The target is a RidA family protein from Pseudomonadota.

Target sequence: MTIERIRVKTRSSPVLRHNDTVYLTGQIGEGATVTEQTKSCLARIDALLAEVGTDKRHLLQATIWLADMGDYDAVNEVWDAWVPEGCAPVRSCGEVSVLDPNSRVEIIIIAAMPAA

Starting binder: GDDDDDYDDLVTFPFKAEFSDGKLRDVFLVFYKDDKDGTLHFLAATIEDPDGISSVIKDYEEAAKVLADANVTLTAR

Folding the sequences together gives this model.
């Protein structure tokens, strides 16, 4: 049993695998609208999960931070289209002061590795 | 200071591409930027089908083949 850290930084590990569980640092996206930012954010999540050999069919937990709860419906429209049927993770969505001032959404993912 | 240390150094190139089946898809090319020299390293291409099904392609050469159907040319950097 080991902990694998990918691209470890001084303060954090962007991607961490412990046994069959994968942890991603919070992801933000790019774009002028919250819809664009959410799509970009989820594309980054897809890429990071694929890097360690898993995918969005293996989500365990998602935490969604919004800068403004007025964006809830727009974010959910993108999220609902992205989540595969029957594969929704446990989820919490709330309003926080997102660390990056230009970001309206940040998504934090925990996922499982596929069964061997 | 700068809080970039709390985020992964990802760079994403979004665009829409029309494939030979006539569908316009959202494409994201996702790289990480090496913090030592700024080199971009390919992680994946994501292609969103209009029906909400995504394809995630980790292999650069496979991504290039798939995107050639939409007349997108990937070049190594």
């Amino acid at each position: 049993m080991t902990i694998e850290r990918i691209r470890v930084k001084t303060r954090s590990s962007p991607v961490l695998r412990h046994n069959d569980t994968v942890y991603l640092t919070g992801q933000i996206g790019e774009g002028a609208t919250v819809t664009e930012q959410t799509k970009s954010c989820l594309a980054r999540i897809d890429a990071l999960l694929a890097e360690v050999g898993t995918d969005k069919r293996h989500l365990l937990q998602a935490t969604i931070w919004l800068a403004d709860m007025g964006d809830y419906d727009a974010v959910n429209e993108v999220w609902d289209a992205w989540v595969p049927e029957g594969c929704a993770p446990v989820r919490s969505c709330g309003e926080v002061s997102v660390l990056d001032p230009n970001s309206r959404v940040e998504i934090i993912i925990i996922a499982a590795m596929p069964a061997a | 200071g700068d809080d970039d240390d709390d985020y992964d150094d990802l760079v994403t190139f979004p665009f829409k591409a029309e494939f030979s089946d006539g569908k316009l898809r959202d494409v994201f090319l996702v790289f990480y930027k090496d913090d030592k020299d700024g080199t971009l390293h390919f992680l994946a291409a994501t292609i969103e089908d209009p029906d909400g099904i995504s394809s995630v392609i980790k292999d650069y050469e496979e991504a290039a083949k798939v995107l050639a159907d939409a007349n997108v040319t990937l070049t190594a950097r």

All structures and outcomes below are computational predictions, and none has been tested in an experiment.

## Mutant 1

Changing L to I at position 10, Y to Q at 32 and S to K at 54 is predicted to impair binding. On the binder's first strand, L10 rests against target R44 and L48, whereas I10 keeps only R44, adding a backbone hydrogen bond. Q32 still meets target R7. K54 replaces a hydrogen bond to target K56 with a probably unfavorable pairing of positive charges, though it also bonds to the backbone of target A81. The starting design remains the current lead.

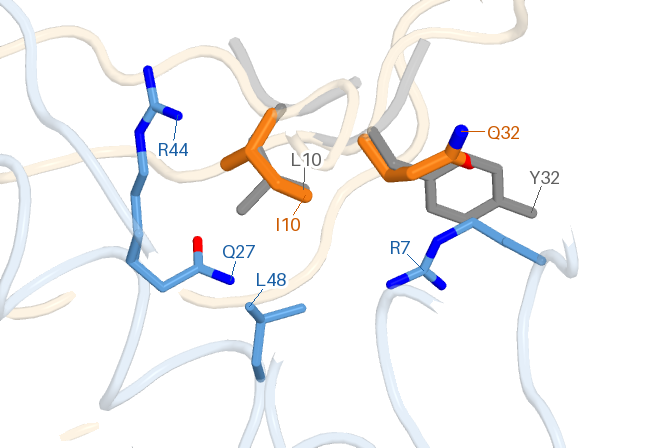
L to I at 10 and Y to Q at 32 near target R7, R44 and L48, with old side chains gray, new ones orange and target residues blue. In every panel, a dashed line is a polar contact in that particular model; a bond that most other predictions lack is treated as absent in the text.

## Mutant 2

Predicted affinity decreases sharply with D to A at position 6, L to Q at 10 and K to W at 58. The binder shifts: A6 settles against target S12, S13, P14 and T25, giving up target L99, and binder D8 loses its salt bridge to target R7. Q10 adds a hydrogen bond to target Q27, while W58 loses the lysine's bond to the backbone of target A50. No single mutation can be blamed.

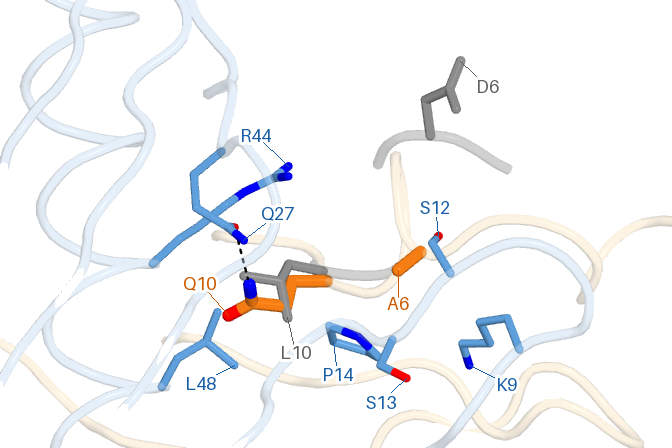
D to A at 6 and L to Q at 10 near target S12, P14, Q27 and R44, with the old binder overlaid on the new pose.

## Mutant 3

With D to N at position 8, S to M at 54 and V to T at 56, predicted affinity is lower. Neutral N8 gives up target R7 and P14, although binder D9 takes over the R7 salt bridge. M54 and T56 still reach target K56 and D46, respectively. Binder D6 and Y7 lose backbone hydrogen bonds, so a looser N-terminal loop may contribute.

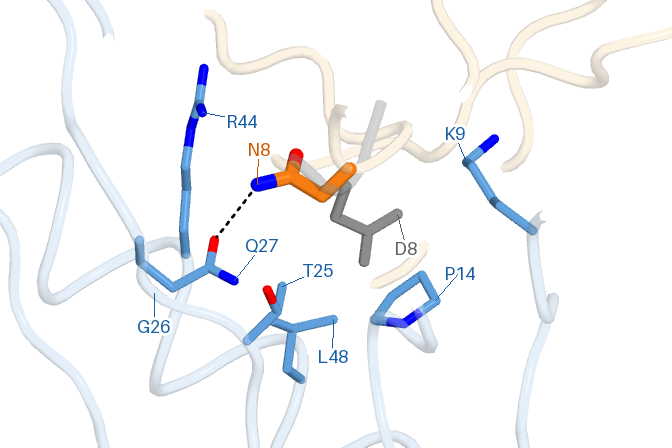
D to N at 8 near target P14, Q27 and R44.

## Mutant 4

The combination of Y to E at position 7, T to H at 12 and D to K at 26 is predicted to be strongly deleterious. Y7 lies against target I28, L99, D100 and E106, and glutamate loses all of these, plausibly because a negative charge suits neither the hydrophobic nor the acidic residues. K26 turns a salt bridge with target K39 into a like-charge pair. H12 hydrogen bonds to target S40 and R44, evidently without compensating.

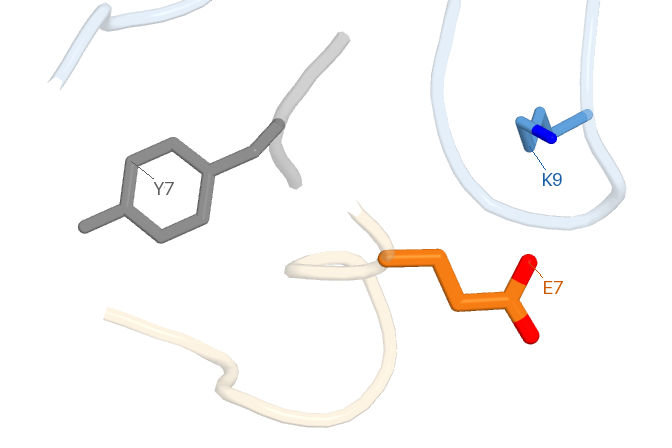
Y to E at 7 near target K9, with the old binder overlaid on the new pose.

## Mutant 5

T to D at position 12 is predicted to improve binding. This first-strand residue faces a target helix, where threonine hydrogen bonds to R44. Aspartate forms a salt bridge with that arginine and adds a hydrogen bond to target S40, which likely explains the gain. This mutant becomes the current lead.

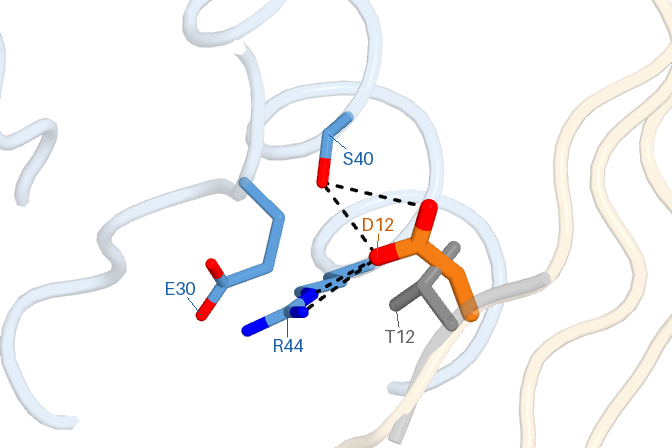
T to D at 12 near target S40 and R44.

## Mutant 6

D to S at position 5 is predicted to be neutral. In the current lead, this loop aspartate has no persistent partner, and serine only grazes target K9 and S12. The mutation is not kept.

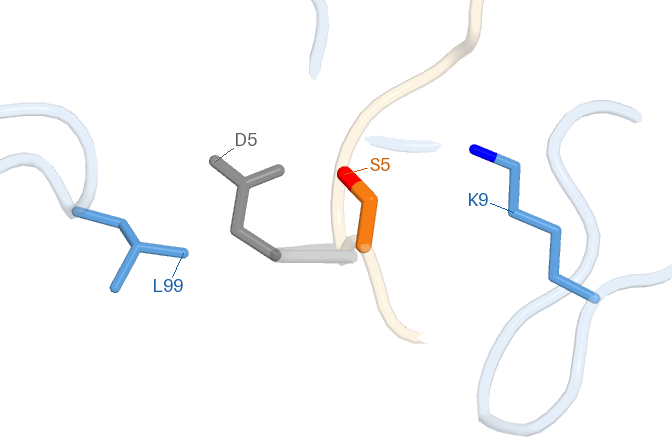
D to S at 5 near target K9 and L99.

## Mutant 7

Predicted affinity is much lower after V to G at position 30. From the second strand, valine covers target A43, R44 and A47, and glycine loses them all. Small alanines leave room for a hydrophobic side chain, so removing it probably opens a gap. Glycine may also weaken the strand.

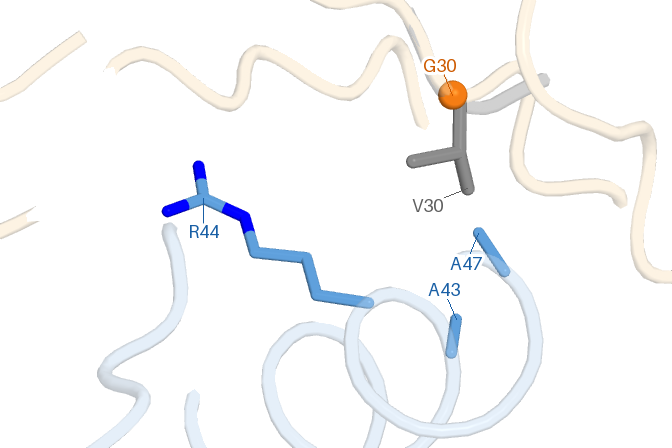
V to G at 30 near target A43, R44 and A47.

## Mutant 8

V to Q at position 11 leaves predicted affinity essentially unchanged. Either side chain only brushes target R44, so this first-strand position seems peripheral. Valine stays.

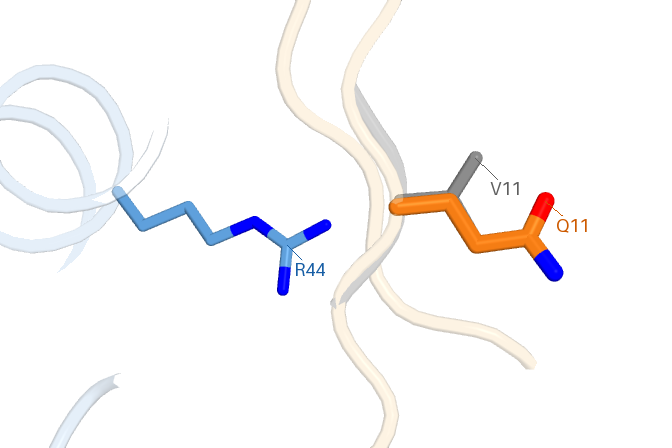
V to Q at 11 near target R44.

## Mutant 9

For D to N at position 5, predicted affinity is about the same. Asparagine makes only marginal contact with target K9, and the lost charge appears unimportant. The current lead stands.

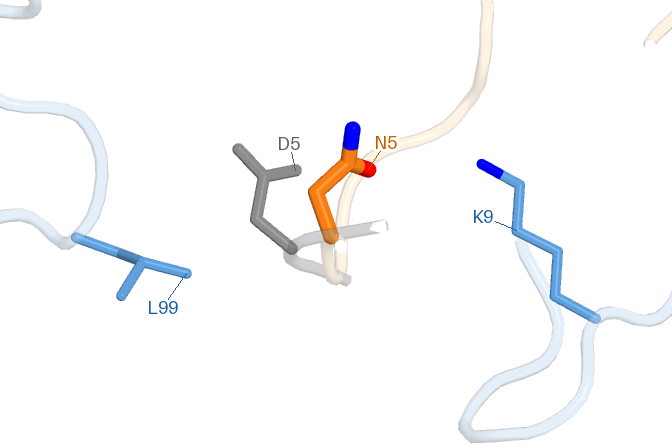
D to N at 5 near target K9 and L99.

## Mutant 10

Predicted affinity increases with D to G at position 8, D to N at 9 and D to L at 26. These remove salt bridges to target R7, K9 and K39, respectively, and the replacements hardly reach the target. However, binder Y7 gains packing and a backbone hydrogen bond with target Q27, while giving up hydrogen bonds to target K9 and E106. Binder D35 pairs with target K9, and binder K16 no longer sits close to the like-charged target K39.

A less crowded run of negative charges may let the loop settle better, but the individual effects cannot be separated. All three mutations join D12 in the current lead.

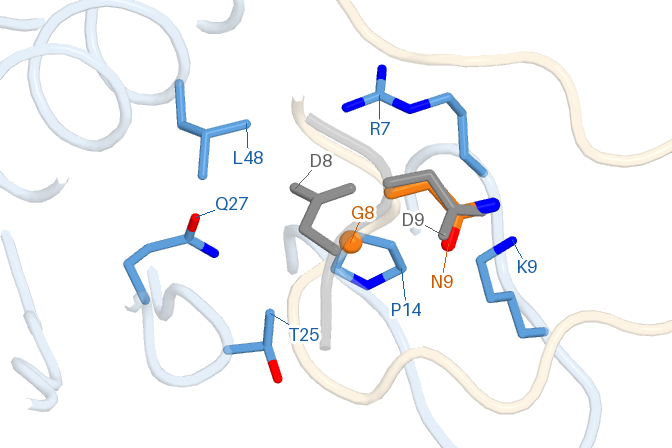
D to G at 8 and D to N at 9 near target R7, K9 and P14.

## Mutant 11

Together, D to N at position 2, D to G at 6 and D to E at 12 are predicted to impair binding severely. Position 2 has little contact to lose, and E12 preserves the bonds to target S40 and R44. G6, however, loses the backbone hydrogen bond to target T25 and the contact with target L99, while binder Y7 lets go of target Q27 and L99. The loop is the likelier source of the drop.

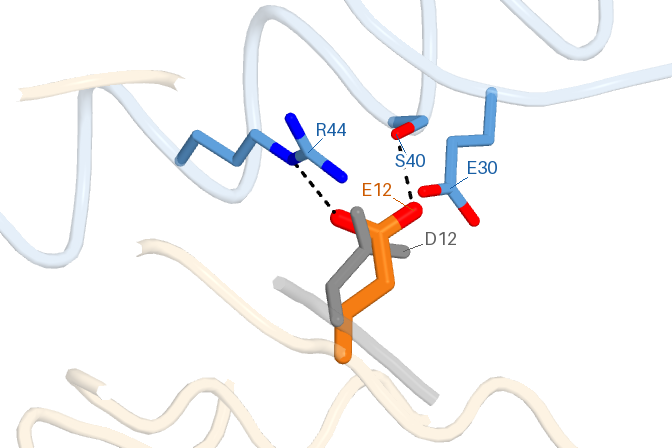
D to E at 12 near target S40 and R44.

## Mutant 12

F to Y at position 28 makes no appreciable difference to predicted affinity. Both rings lie across target K39, S40 and A43 from the second strand, and the hydroxyl finds no bonding partner. Phenylalanine is retained.

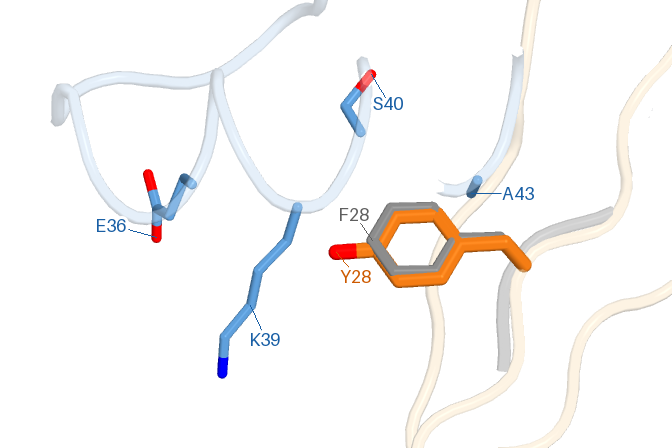
F to Y at 28 near target K39, S40 and A43.

## Mutant 13

Predicted affinity decreases steeply for F to L at position 28, T to R at 46 and G to W at 52. The smaller L28 keeps target A43 but loses K39 and S40. On the third strand, R46 forms a salt bridge with target D46 but approaches the positive target K56. W52 adds contacts with target K39, V78 and A81. Lost ring coverage, repulsion or crowding could each outweigh these gains.

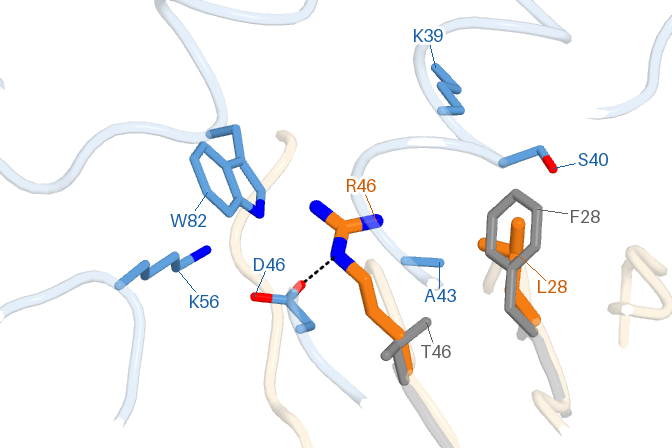
T to R at 46 and F to L at 28 near target K39, A43, D46 and K56.

## Mutant 14

Introducing D to V at position 6, N to I at 9 and E to R at 48 is predicted to be deleterious. V6 touches target T25 without the backbone hydrogen bond, and binder Y7 again loses target Q27 and L99, despite regaining its bond to target E106. I9 picks up target P14, but R48 forfeits glutamate's salt bridge to target K39. Both the loop and the charge reversal may matter.

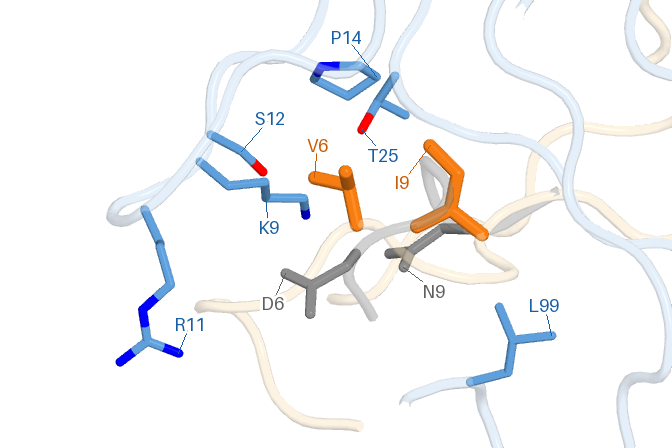
D to V at 6 and N to I at 9 near target P14, T25 and L99.

## Mutant 15

With Y to I at position 7, V to T at 11 and D to L at 12, predicted affinity is far lower. Of tyrosine's broad contact patch, I7 retains only target Q27, and binder D6 loses its contacts too. L12 lies against target S40 and R44 but cannot make aspartate's polar bonds. Position 11 has little to lose, so the other mutations are the likelier causes.

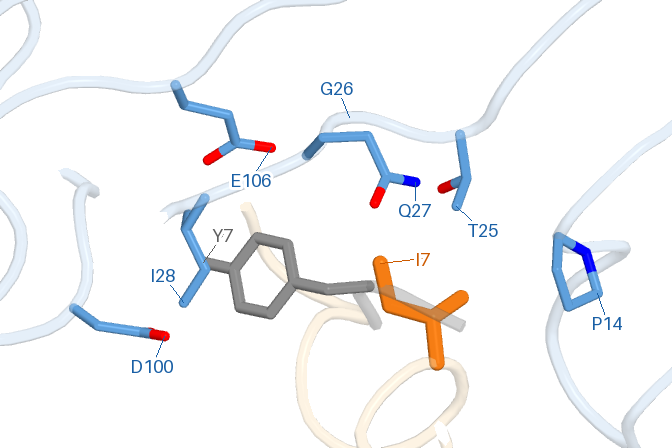
Y to I at 7 near target Q27, I28, D100 and E106.

## Mutant 16

D to K at position 5, D to R at 12 and Y to F at 32 are together predicted to impair binding greatly. The binder cannot be placed reliably, so its new contacts are unknown. Arginine at 12 would face target R44, making repulsion a plausible but unconfirmed cause.

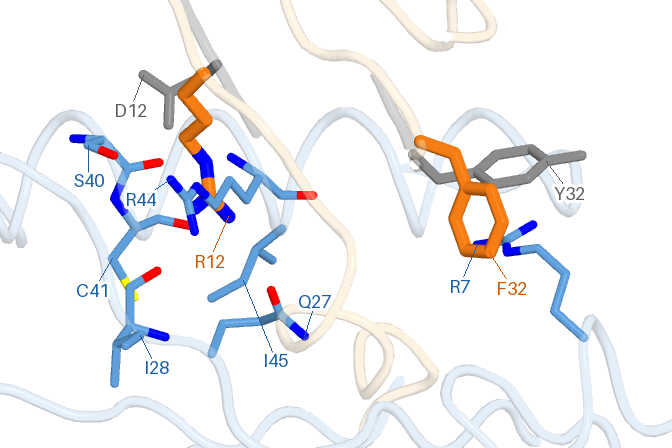
D to R at 12 and Y to F at 32 near target R7, S40 and R44, with the mutant overlaid on the earlier design's pose.

## Mutant 17

Repeated on the current lead, D to S at position 5 is again predicted to be neutral. Aspartate skims target K9, and serine skims target K9 and S12. The mutation is not adopted.

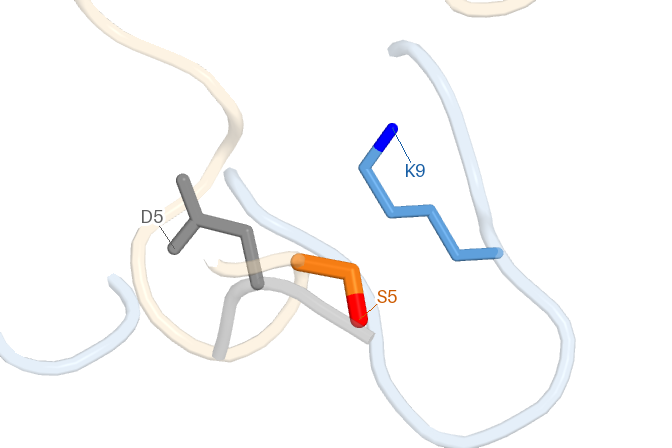
D to S at 5 near target K9.

## Final design and target preferences

Mutant 10 is the best design, carrying D12, G8, N9 and L26. Its predicted affinity is much higher than that of the starting binder, and its interface is modelled with confidence.

Final sequence: GDDDDDYGNLVDFPFKAEFSDGKLRLVFLVFYKDDKDGTLHFLAATIEDPDGISSVIKDYEEAAKVLADANVTLTAR

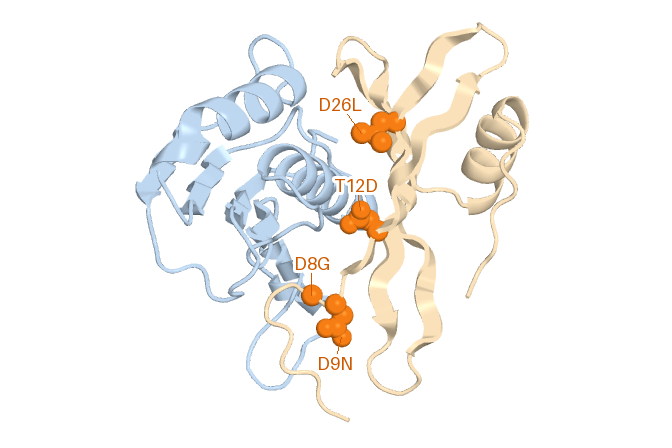
The final complex, with the target pale blue, the binder pale orange and side chains that differ from the start as orange spheres.

The predictions favor a binder sheet that covers the target helix running from K39 to E51. The clearest preferences are aspartate at binder position 12, pairing with target S40 and R44, and a hydrophobic side chain such as valine at 30, over target A43 and A47. Either F or Y serves at 28. Binder L10 against target R44 and L48, and binder E48 opposite target K39, also look worth keeping, though neither is tested alone.

In the loop, the predictions favor binder D6 by target T25 and L99, and the large ring of binder Y7 across target Q27, I28, L99, D100 and E106. Every mutant replacing either has lower predicted affinity, always with other mutations present. Positions 5 and 11 tolerate the polar substitutions tried, and the salt bridges from 8, 9 and 26 can be given up together. The results argue against glycine at 30 and, less directly, against positive side chains facing target K39, R44 or K56.